Target, V-type ATP synthase subunit F from Clostridia: MDKMKIAAVGEHSSVILFHTAGIATRSASDIEEAERAIRQFVKEGYEIIFLSERLAEGMEEELKRYRASAYPLILPIPDRAGPTGYSMNKITENMEKAIGTNIFES

Starting binder, an 87-residue helical miniprotein: SKKTEKLYEELIEAVQKYKNDPKVSKKRKKDIEDLLDEIKAYGIAYKIFDSLEKNGIGTKDLVEWAENPLKYFMKLFKKGMKKRKKQ

Co-folded model of the target and the binder:
């Protein structure tokens, strides 16, 4: 893997580990700041943007617009408070779209 | 772990093979590509957190967080492909 541009957006506690790893970070405490940070990273050519799960839950409609494009890939990540079910629900939705069948029918 | 990396590689290969099935419509290929991108993003997250953990930065909980989606992707994919063949 050669030179994918990776960034992280979220509350300070959510992004500090990415910053420690040398990944570009922007702190955001609310959805408006997060959307602005994402737009800036997209303008700078970032291909993967890790976004704190808490912010991602609050901006689902905005994130859907980015999923229509090839880039960026916006991946919700947990903070120190732990993961939510948001990510697992998105995985299930994407899998059902790709296969064209309801995986959880009874 | 080395088991998780093997699972990731097997998952990518299996989903790519499905994408290339001639019976898969162009619209469905788009949805499969979106799925592949999501799997790859989780793979990258796993590699980042695993590297940090190996360098003494306590990220075991985040490594497990990234591992669990990869396992879940494989479980769902196998279940979905089995159900699709029945239909």
């Amino acid at each position: 893997m050669d030179k994918m541009k990776i960034a992280a957006v979220g509350e300070h506690s959510s992004v500090i580990l990415f910053h420690t790893a040398g990944i570009a970070t922007r702190s955001a405490s609310d959805i408006e700041e997060a959307e602005r940070a994402i737009r800036q990273f997209v303008k700078e050519g970032y291909e993967i943007i890790f976004l704190s799960e808490r912010l991602a839950e609050g901006m689902e409609e905005e994130l859907k617009r980015y999923r229509a494009s090839a880039y960026p890939l916006i991946l919700p990540i947990p903070d120190r408070a732990g993961p939510t079910g948001y990510s697992m629900n998105k995985i299930t939705e994407n899998m059902e779209k790709a296969i064209g069948t309801n995986i959880f029918e009874s | 772990s080395k088991k998780t990396e093997k699972l990731y590689e097997e998952l990518i290969e299996a989903v790519q093979k499905y994408k290339n099935d001639p019976k898969v419509s162009k619209k469905r290929k788009k949805d499969i590509e979106d799925l592949l991108d999501e799997i790859k993003a989780y793979g990258i997250a796993y590699k980042i957190f695993d590297s940090l953990e190996k360098n003494g930065i306590g990220t075991k909980d985040l490594v497990e967080w990234a591992e669990n989606p990869l396992k879940y992707f494989m479980k769902l994919f196998k279940k979905g492909m089995k159900k699709r063949k029945k239909q």

The target's site includes a hydrophobic patch (Leu17, Phe18, Phe50, Leu75, Ile77) and a helix running from Ser87 to Ile99, followed by a loop carrying Ile103. Nothing here is measured: every structure and outcome is a prediction. Each mutant alters the template, the best binder so far, and its mutations are discarded unless it becomes the new template.

## Mutant 1

Q: Tyr18 hydrogen-bonds to the backbone of target Ala98; Ile48 touches target Ile23 and Phe50. Tyrosine 18 to glutamate with isoleucine 48 to methionine: good idea or bad?

A: Bad idea; predicted binding drops. Glu18 makes no lasting contact, and Met48 trades target Phe50 for Ala21. Either loss could matter.

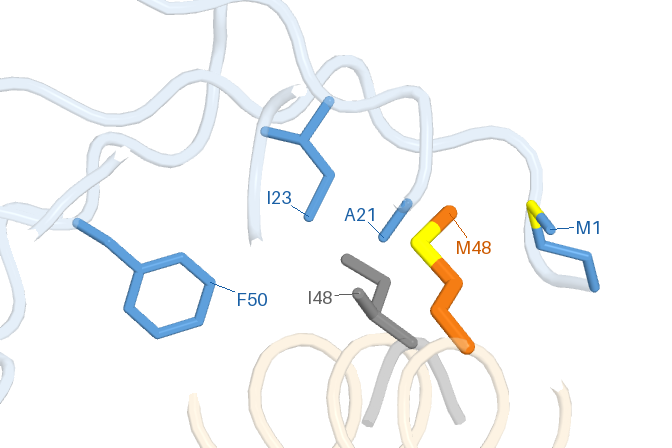
Isoleucine 48 to methionine near target Ala21, Ile23 and Phe50, with the old side chain gray, the new orange and target residues blue. These views use one predicted model apiece and draw its polar contacts as dashes; the discussion ignores those that don't recur across predictions.

## Mutant 2

Q: Asp31 meets target Lys97; Leu62 grazes target Leu17 and Pro78. Do aspartate 31 to isoleucine and leucine 62 to valine improve complementarity?

A: No, modelled binding worsens. The binder shifts, Ile31 meets target Ile103, and Val62 loses touch. Tyr18 loses its hydrogen bond, which may contribute.

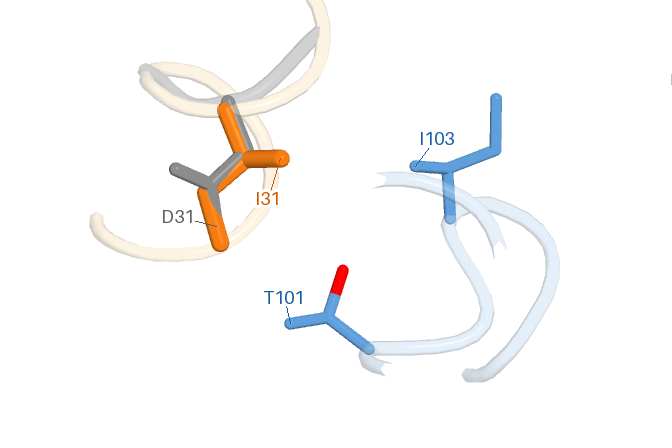
Aspartate 31 to isoleucine near target Thr101 and Ile103, with the old binder overlaid on the new pose.

## Mutant 3

Q: Glu38 hydrogen-bonds to target Asn94; Phe73 lies against target Ile91 and Met95. Tell me whether glutamate 38 to threonine with phenylalanine 73 to leucine gains or loses affinity.

A: It gains a great deal of predicted affinity and becomes the template. Thr38 keeps the hydrogen bond and adds target Ile91, while Leu73 keeps both partners. Smaller side chains may seat the target helix better.

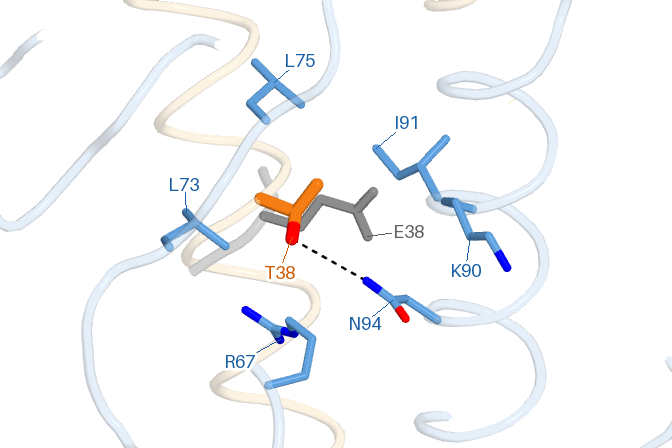
Glutamate 38 to threonine near target Leu75, Ile91 and Asn94.

## Mutant 4

Q: Tyr42 touches target Leu75 and Ile91 and hydrogen-bonds to Ser87. Leu62 meets target Pro78, and Leu76 meets target Met95, Ile103 and Phe104. Claim: tyrosine 42 to phenylalanine, leucine 62 to glutamate and leucine 76 to serine make a better binder. Agree?

A: Disagree; it is predicted to bind worse. Phe42 keeps only target Ile91, and Ser76 only Met95. Glu62's new salt bridge to target Arg80 apparently cannot repay the losses.

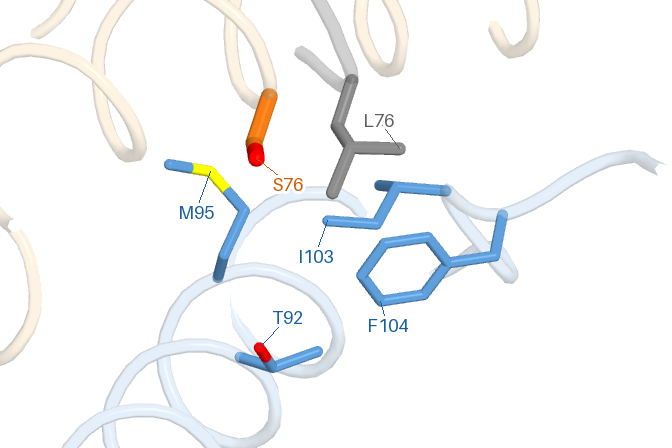
Leucine 76 to serine near target Met95, Ile103 and Phe104.

## Mutant 5

Q: Ala45 touches target Phe50; Trp65 rests against target Ile77, Pro78 and Pro83. Alanine 45 to asparagine with tryptophan 65 to phenylalanine: good idea or bad?

A: Bad idea; predicted binding drops sharply. No reliable arrangement emerges, so contacts cannot explain it. A polar amide in a greasy patch and a smaller ring are both suspects.

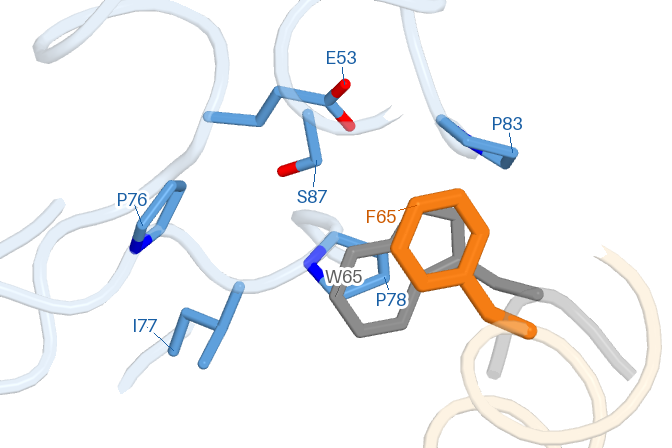
Tryptophan 65 to phenylalanine near target Ile77, Pro78 and Pro83.

## Mutant 6

Q: Arg28 touches target Ala98 and hydrogen-bonds to the Lys97 backbone; Asp34 forms a salt bridge with target Arg67. Do arginine 28 to leucine and aspartate 34 to asparagine improve complementarity?

A: No, computed binding worsens. Leu28 keeps target Ala98 and Asn34 meets target Leu73, but both polar links vanish, a plausible cost.

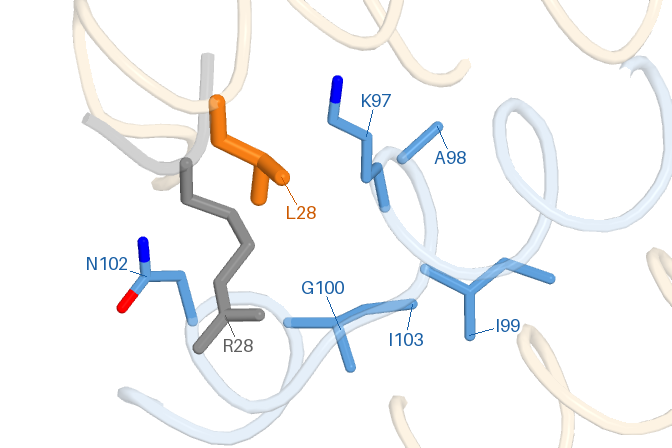
Arginine 28 to leucine near target Lys97, Ala98 and Ile99.

## Mutant 7

Q: Ala41 touches target Leu75; Trp65 contacts target Ile77, Pro78 and Pro83. Does alanine 41 to glutamate with tryptophan 65 to tyrosine gain or lose affinity?

A: It loses heavily in predicted affinity. The binder moves, and neither new residue holds a contact. Burying a charge is probably costly, and tyrosine may not cover what tryptophan does.

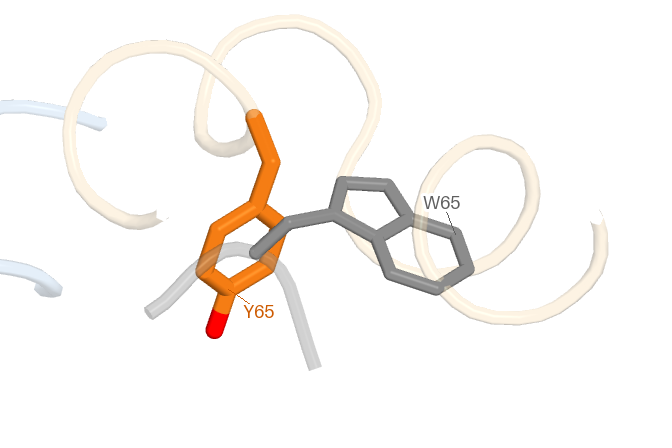
Tryptophan 65 to tyrosine, with the old binder overlaid on the new pose and no target residue near enough to draw.

## Mutant 8

Q: Ala45 touches target Phe50, and Pro69 target Met88. Claim: alanine 45 to leucine with proline 69 to asparagine beats the template. Agree?

A: Agree; it is predicted to bind better and becomes the template. Leu45 reaches target Phe18, Phe50, Leu75 and Ile77, apparently filling space that alanine leaves empty. Asn69 moves to target Ile91 and may share the credit.

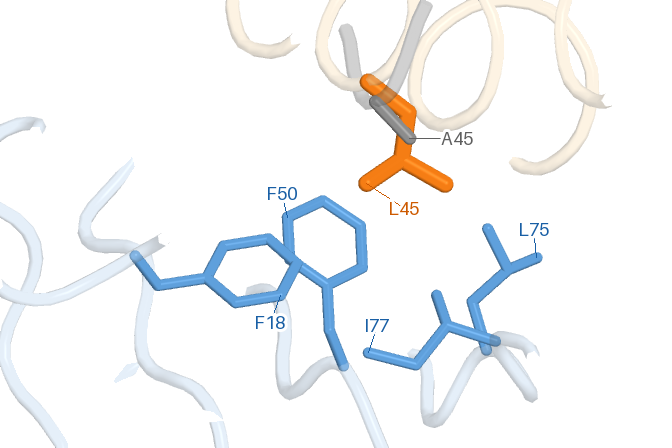
Alanine 45 to leucine among target Phe18, Phe50, Leu75 and Ile77.

## Mutant 9

Q: Asp31 meets target Lys97, and Leu52 target Leu17. Aspartate 31 to glutamate with leucine 52 to phenylalanine: good idea or bad?

A: Bad idea; modelled binding drops. Glu31 keeps its partner, and Phe52 adds target Thr20 and Ala21. These contacts leave the decline unexplained.

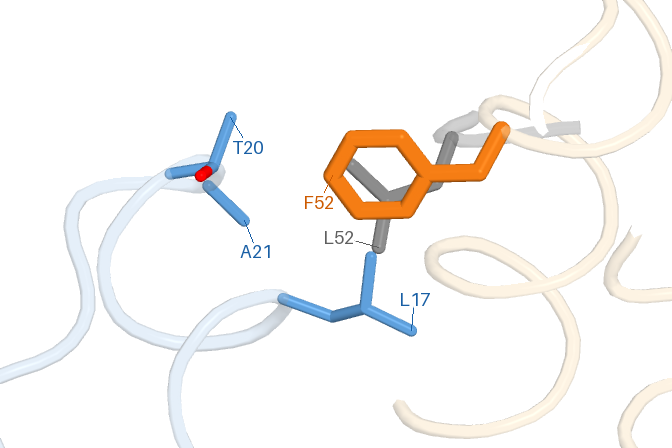
Leucine 52 to phenylalanine near target Leu17, Thr20 and Ala21.

## Mutant 10

Q: Asp31 touches target Lys97, and Ile48 target Ile23. Do aspartate 31 to serine and isoleucine 48 to tryptophan improve complementarity?

A: No, predicted binding worsens. Ser31 adds target Ala98, and Trp48 adds target Ile6 and Ala21. But binder Ala41 and Tyr42 lose target Leu75, so the large ring may disturb its helix's fit.

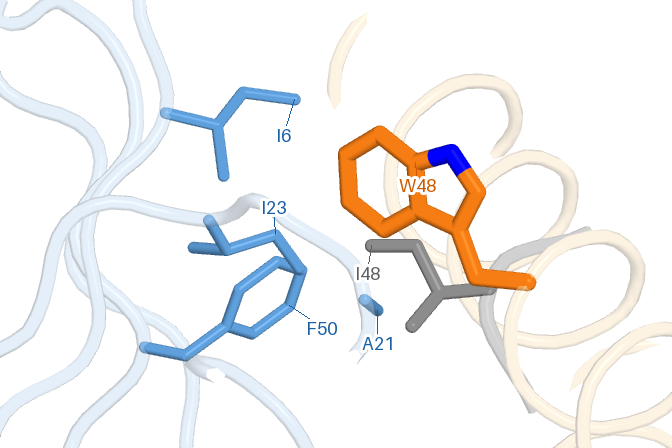
Isoleucine 48 to tryptophan near target Ile6, Ala21, Ile23 and Phe50.

## Mutant 11

Q: Tyr18 touches target Ile99 and hydrogen-bonds to the Ala98 backbone; Gln87 brushes target Thr101. Tell me whether tyrosine 18 to methionine with glutamine 87 to histidine gains or loses affinity.

A: It loses predicted affinity. His87 has no stable partner. Met18 touches target Ala98 and Ile99 without the hydrogen bond, suggesting that tyrosine's hydroxyl matters.

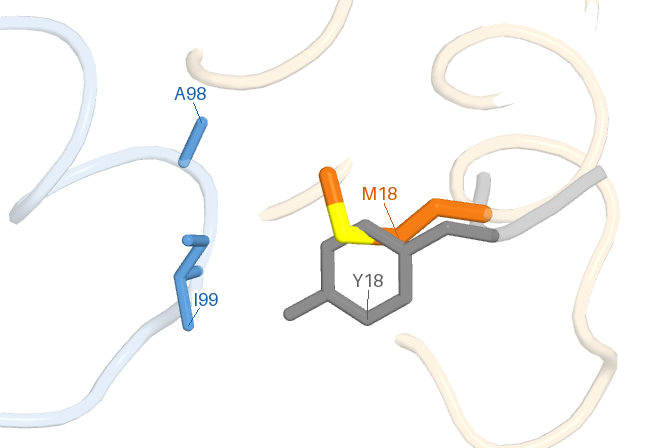
Tyrosine 18 to methionine near target Ala98 and Ile99.

## Mutant 12

Q: Phe49 meets target Phe18; Lys79 touches target Ile103 and hydrogen-bonds to its backbone. Claim: phenylalanine 49 to tyrosine with lysine 79 to isoleucine binds better. Agree?

A: Agree, the prediction improves, and this becomes the template. Both residues keep their partners, and binder Lys83 takes over the backbone hydrogen bond. Ile79 may offer target Ile103 a better nonpolar surface, though Tyr49 could also contribute.

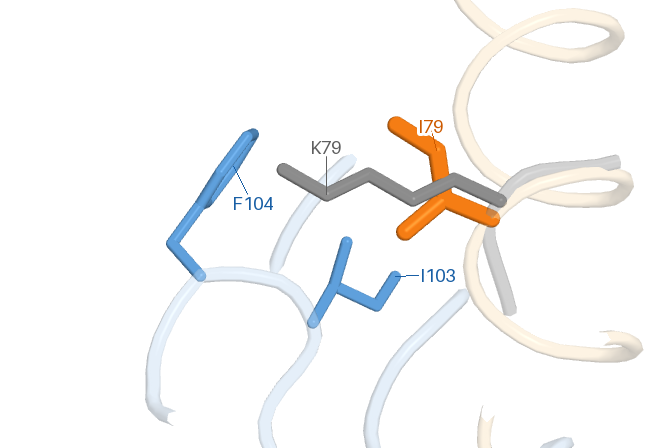
Lysine 79 to isoleucine near target Ile103 and Phe104.

## Mutant 13

Q: Phe77 touches target Met95; Lys83 hydrogen-bonds to the backbone of target Asn102, Ile103 and Glu105. Phenylalanine 77 to tyrosine with lysine 83 to glutamate: good idea or bad?

A: Neither, really; predicted binding holds steady. Tyr77 keeps target Met95, while Glu83 touches target Ile103 without hydrogen bonds. Those bonds may be worth little, perhaps because water competes for them.

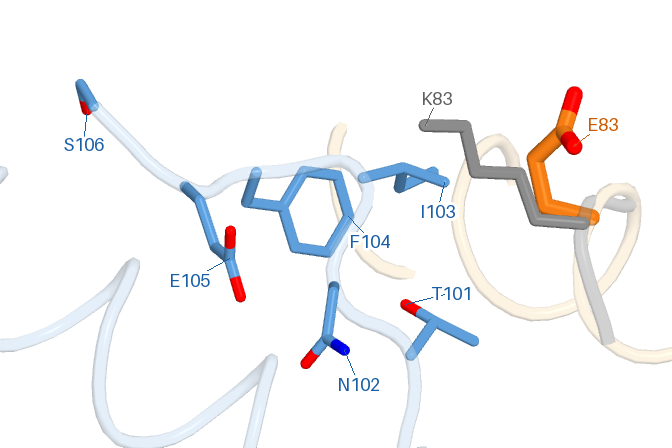
Lysine 83 to glutamate near target Asn102, Ile103 and Glu105.

## Mutant 14

Q: Asn69 touches target Ile91, and Arg84 target Ile99. Do asparagine 69 to lysine and arginine 84 to lysine improve complementarity?

A: No, computed binding is about unchanged. Lys69 adds target Met88, and Lys84 hydrogen-bonds to the target's Ile99 backbone. Both keep their old partners, so lysine seems tolerated.

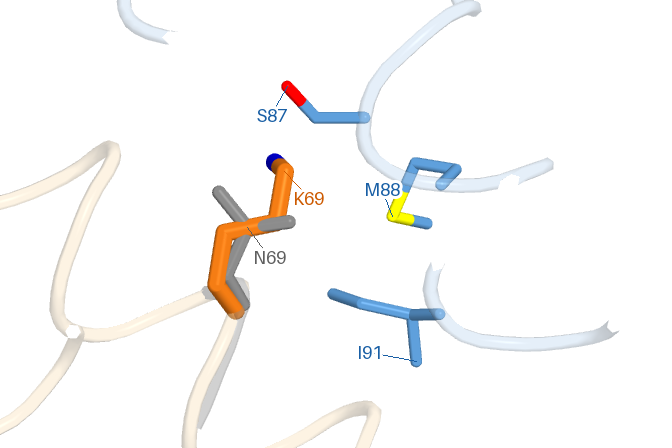
Asparagine 69 to lysine near target Ser87, Met88 and Ile91.

## Mutant 15

Q: Tyr18 hydrogen-bonds to target Ala98, Leu35 touches target Met95 and Ala98, and Ala41 touches target Ile48 and Leu75. Do tyrosine 18 to aspartate, leucine 35 to phenylalanine and alanine 41 to serine gain or lose affinity?

A: They lose predicted affinity. Phe35 adds target Asn94, but Ser41 loses target Leu75 and Asp18 loses touch altogether. Tyrosine's missing hydrogen bond is again a suspect.

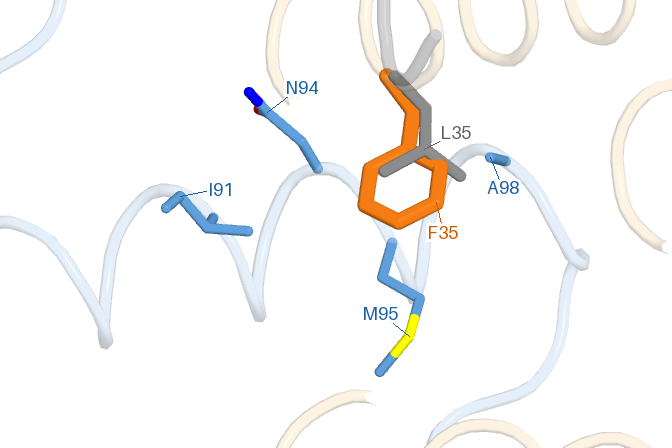
Leucine 35 to phenylalanine near target Asn94, Met95 and Ala98.

## Mutant 16

Q: Ala66 and Lys75 have no lasting target contact, and Gln87 grazes target Thr101. Claim: alanine 66 to threonine, lysine 75 to phenylalanine and glutamine 87 to asparagine make a better binder. Agree?

A: Agree; it is expected to bind better and becomes the template. Thr66 and Phe75 hold no steady contact, and Asn87 only brushes target Thr101, so the interface offers no explanation.

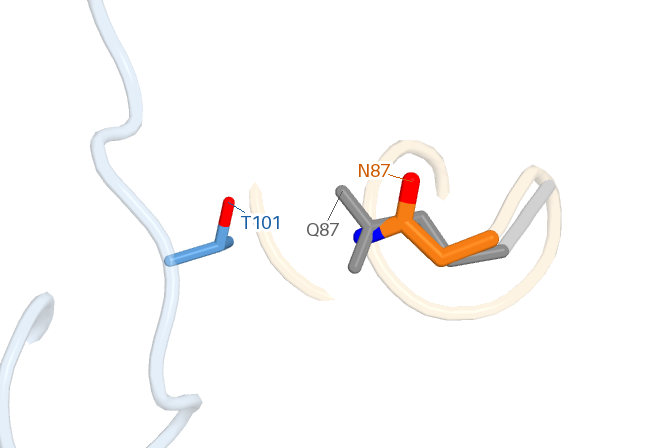
Glutamine 87 to asparagine near target Thr101.

## Mutant 17

Q: Arg28 touches target Ala98 and hydrogen-bonds to the Ile99 backbone. Leu52 meets target Leu17 and Thr20, and Asn69 target Ile91. Arginine 28 to phenylalanine, leucine 52 to lysine and asparagine 69 to threonine: good idea or bad?

A: Bad idea; predicted binding drops. Phe28 meets only target Gly100, Lys52 hydrogen-bonds to target Thr20 but loses Leu17, and Thr69 switches to target Met88. Losing arginine's backbone bond may hurt, as in mutant 6.

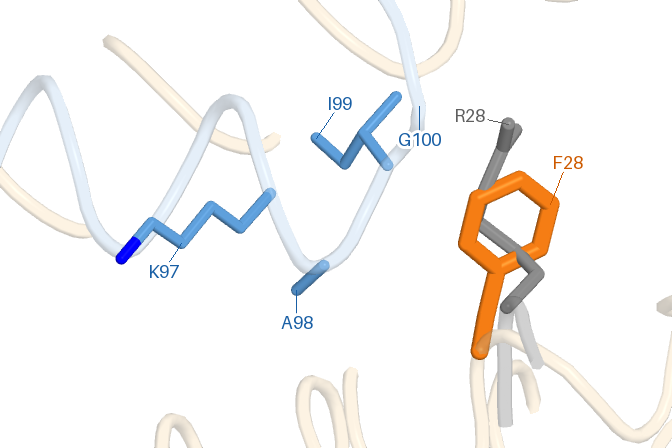
Arginine 28 to phenylalanine near target Ala98, Ile99 and Gly100.

## Mutant 18

Q: Ala41 touches target Ile48 and Leu75; binder Leu73 touches target Ile91. Do alanine 41 to isoleucine and leucine 73 to tyrosine improve complementarity?

A: No, modelled binding stays about the same. Ile41 adds target Phe50 and Leu73, and Tyr73 hydrogen-bonds to target Asn94. The cost of fitting larger side chains may offset these additions.

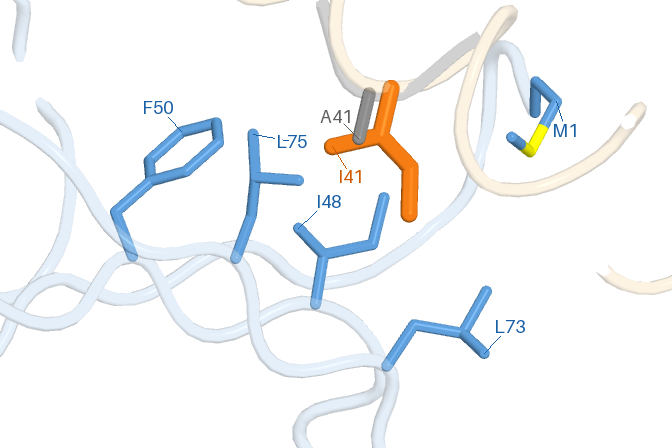
Alanine 41 to isoleucine near target Ile48, Phe50, Leu73 and Leu75.

## Mutant 19

Q: Leu45 sits against target Phe18, Phe50 and Ile77, and Phe77 against target Met95. Tell me whether leucine 45 to phenylalanine with phenylalanine 77 to valine gains or loses affinity.

A: It loses a great deal of predicted affinity. Both residues keep their partners, so the cause is unclear. Phe45 may overfill its pocket, or Val77 may cover target Met95 poorly.

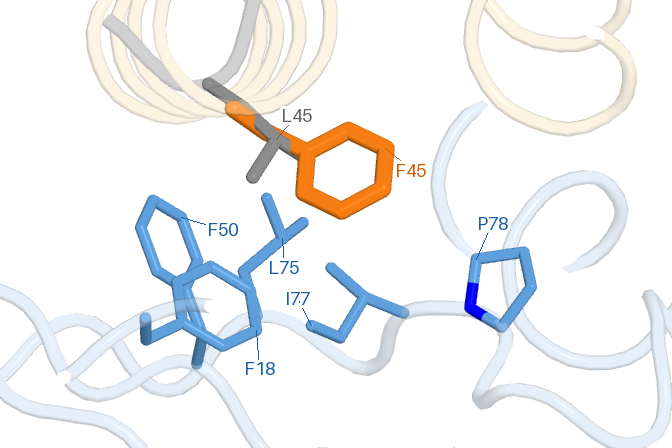
Leucine 45 to phenylalanine among target Phe18, Phe50, Leu75 and Ile77.

## What the target wants

The best design is mutant 16, which carries the mutations of mutants 3, 8 and 12 along with its own and is predicted to bind far better than the start: SKKTEKLYEELIEAVQKYKNDPKVSKKRKKDIEDLLDTIKAYGILYKIYDSLEKNGIGTKDLVEWTENNLKYLMFLFKIGMKKRKKN

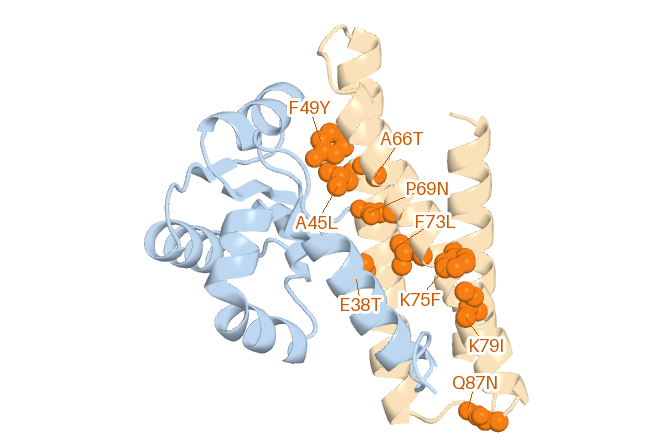
The final complex, with the target pale blue, the binder pale orange and side chains changed from the start as orange spheres.

Mutations always come in groups here, so each position's preference is an inference. The predictions favor well-sized hydrophobic side chains: binder Leu45 and Ile48 against target Phe18 and Phe50, Leu52 against Leu17, and Trp65 against Pro78 and Pro83. Along the target's helix and following loop, they favor binder Leu35, Thr38, Tyr42, Leu73, Leu76, an aromatic ring at 77, and Ile79. Binder Tyr18 and Arg28 appear to secure the helix's end through backbone hydrogen bonds, and designs keeping Asp31, beside target Lys97, fare better than those replacing it. Position 41 seems to need a nonpolar residue, while 69, 83 and 84 tolerate some polar substitutions.

The predictions disfavor polar residues at binder positions 41, 45 and 76, large rings at 45, 48 and 52, and smaller rings at 65. Extra contacts alone do not reliably improve predicted binding.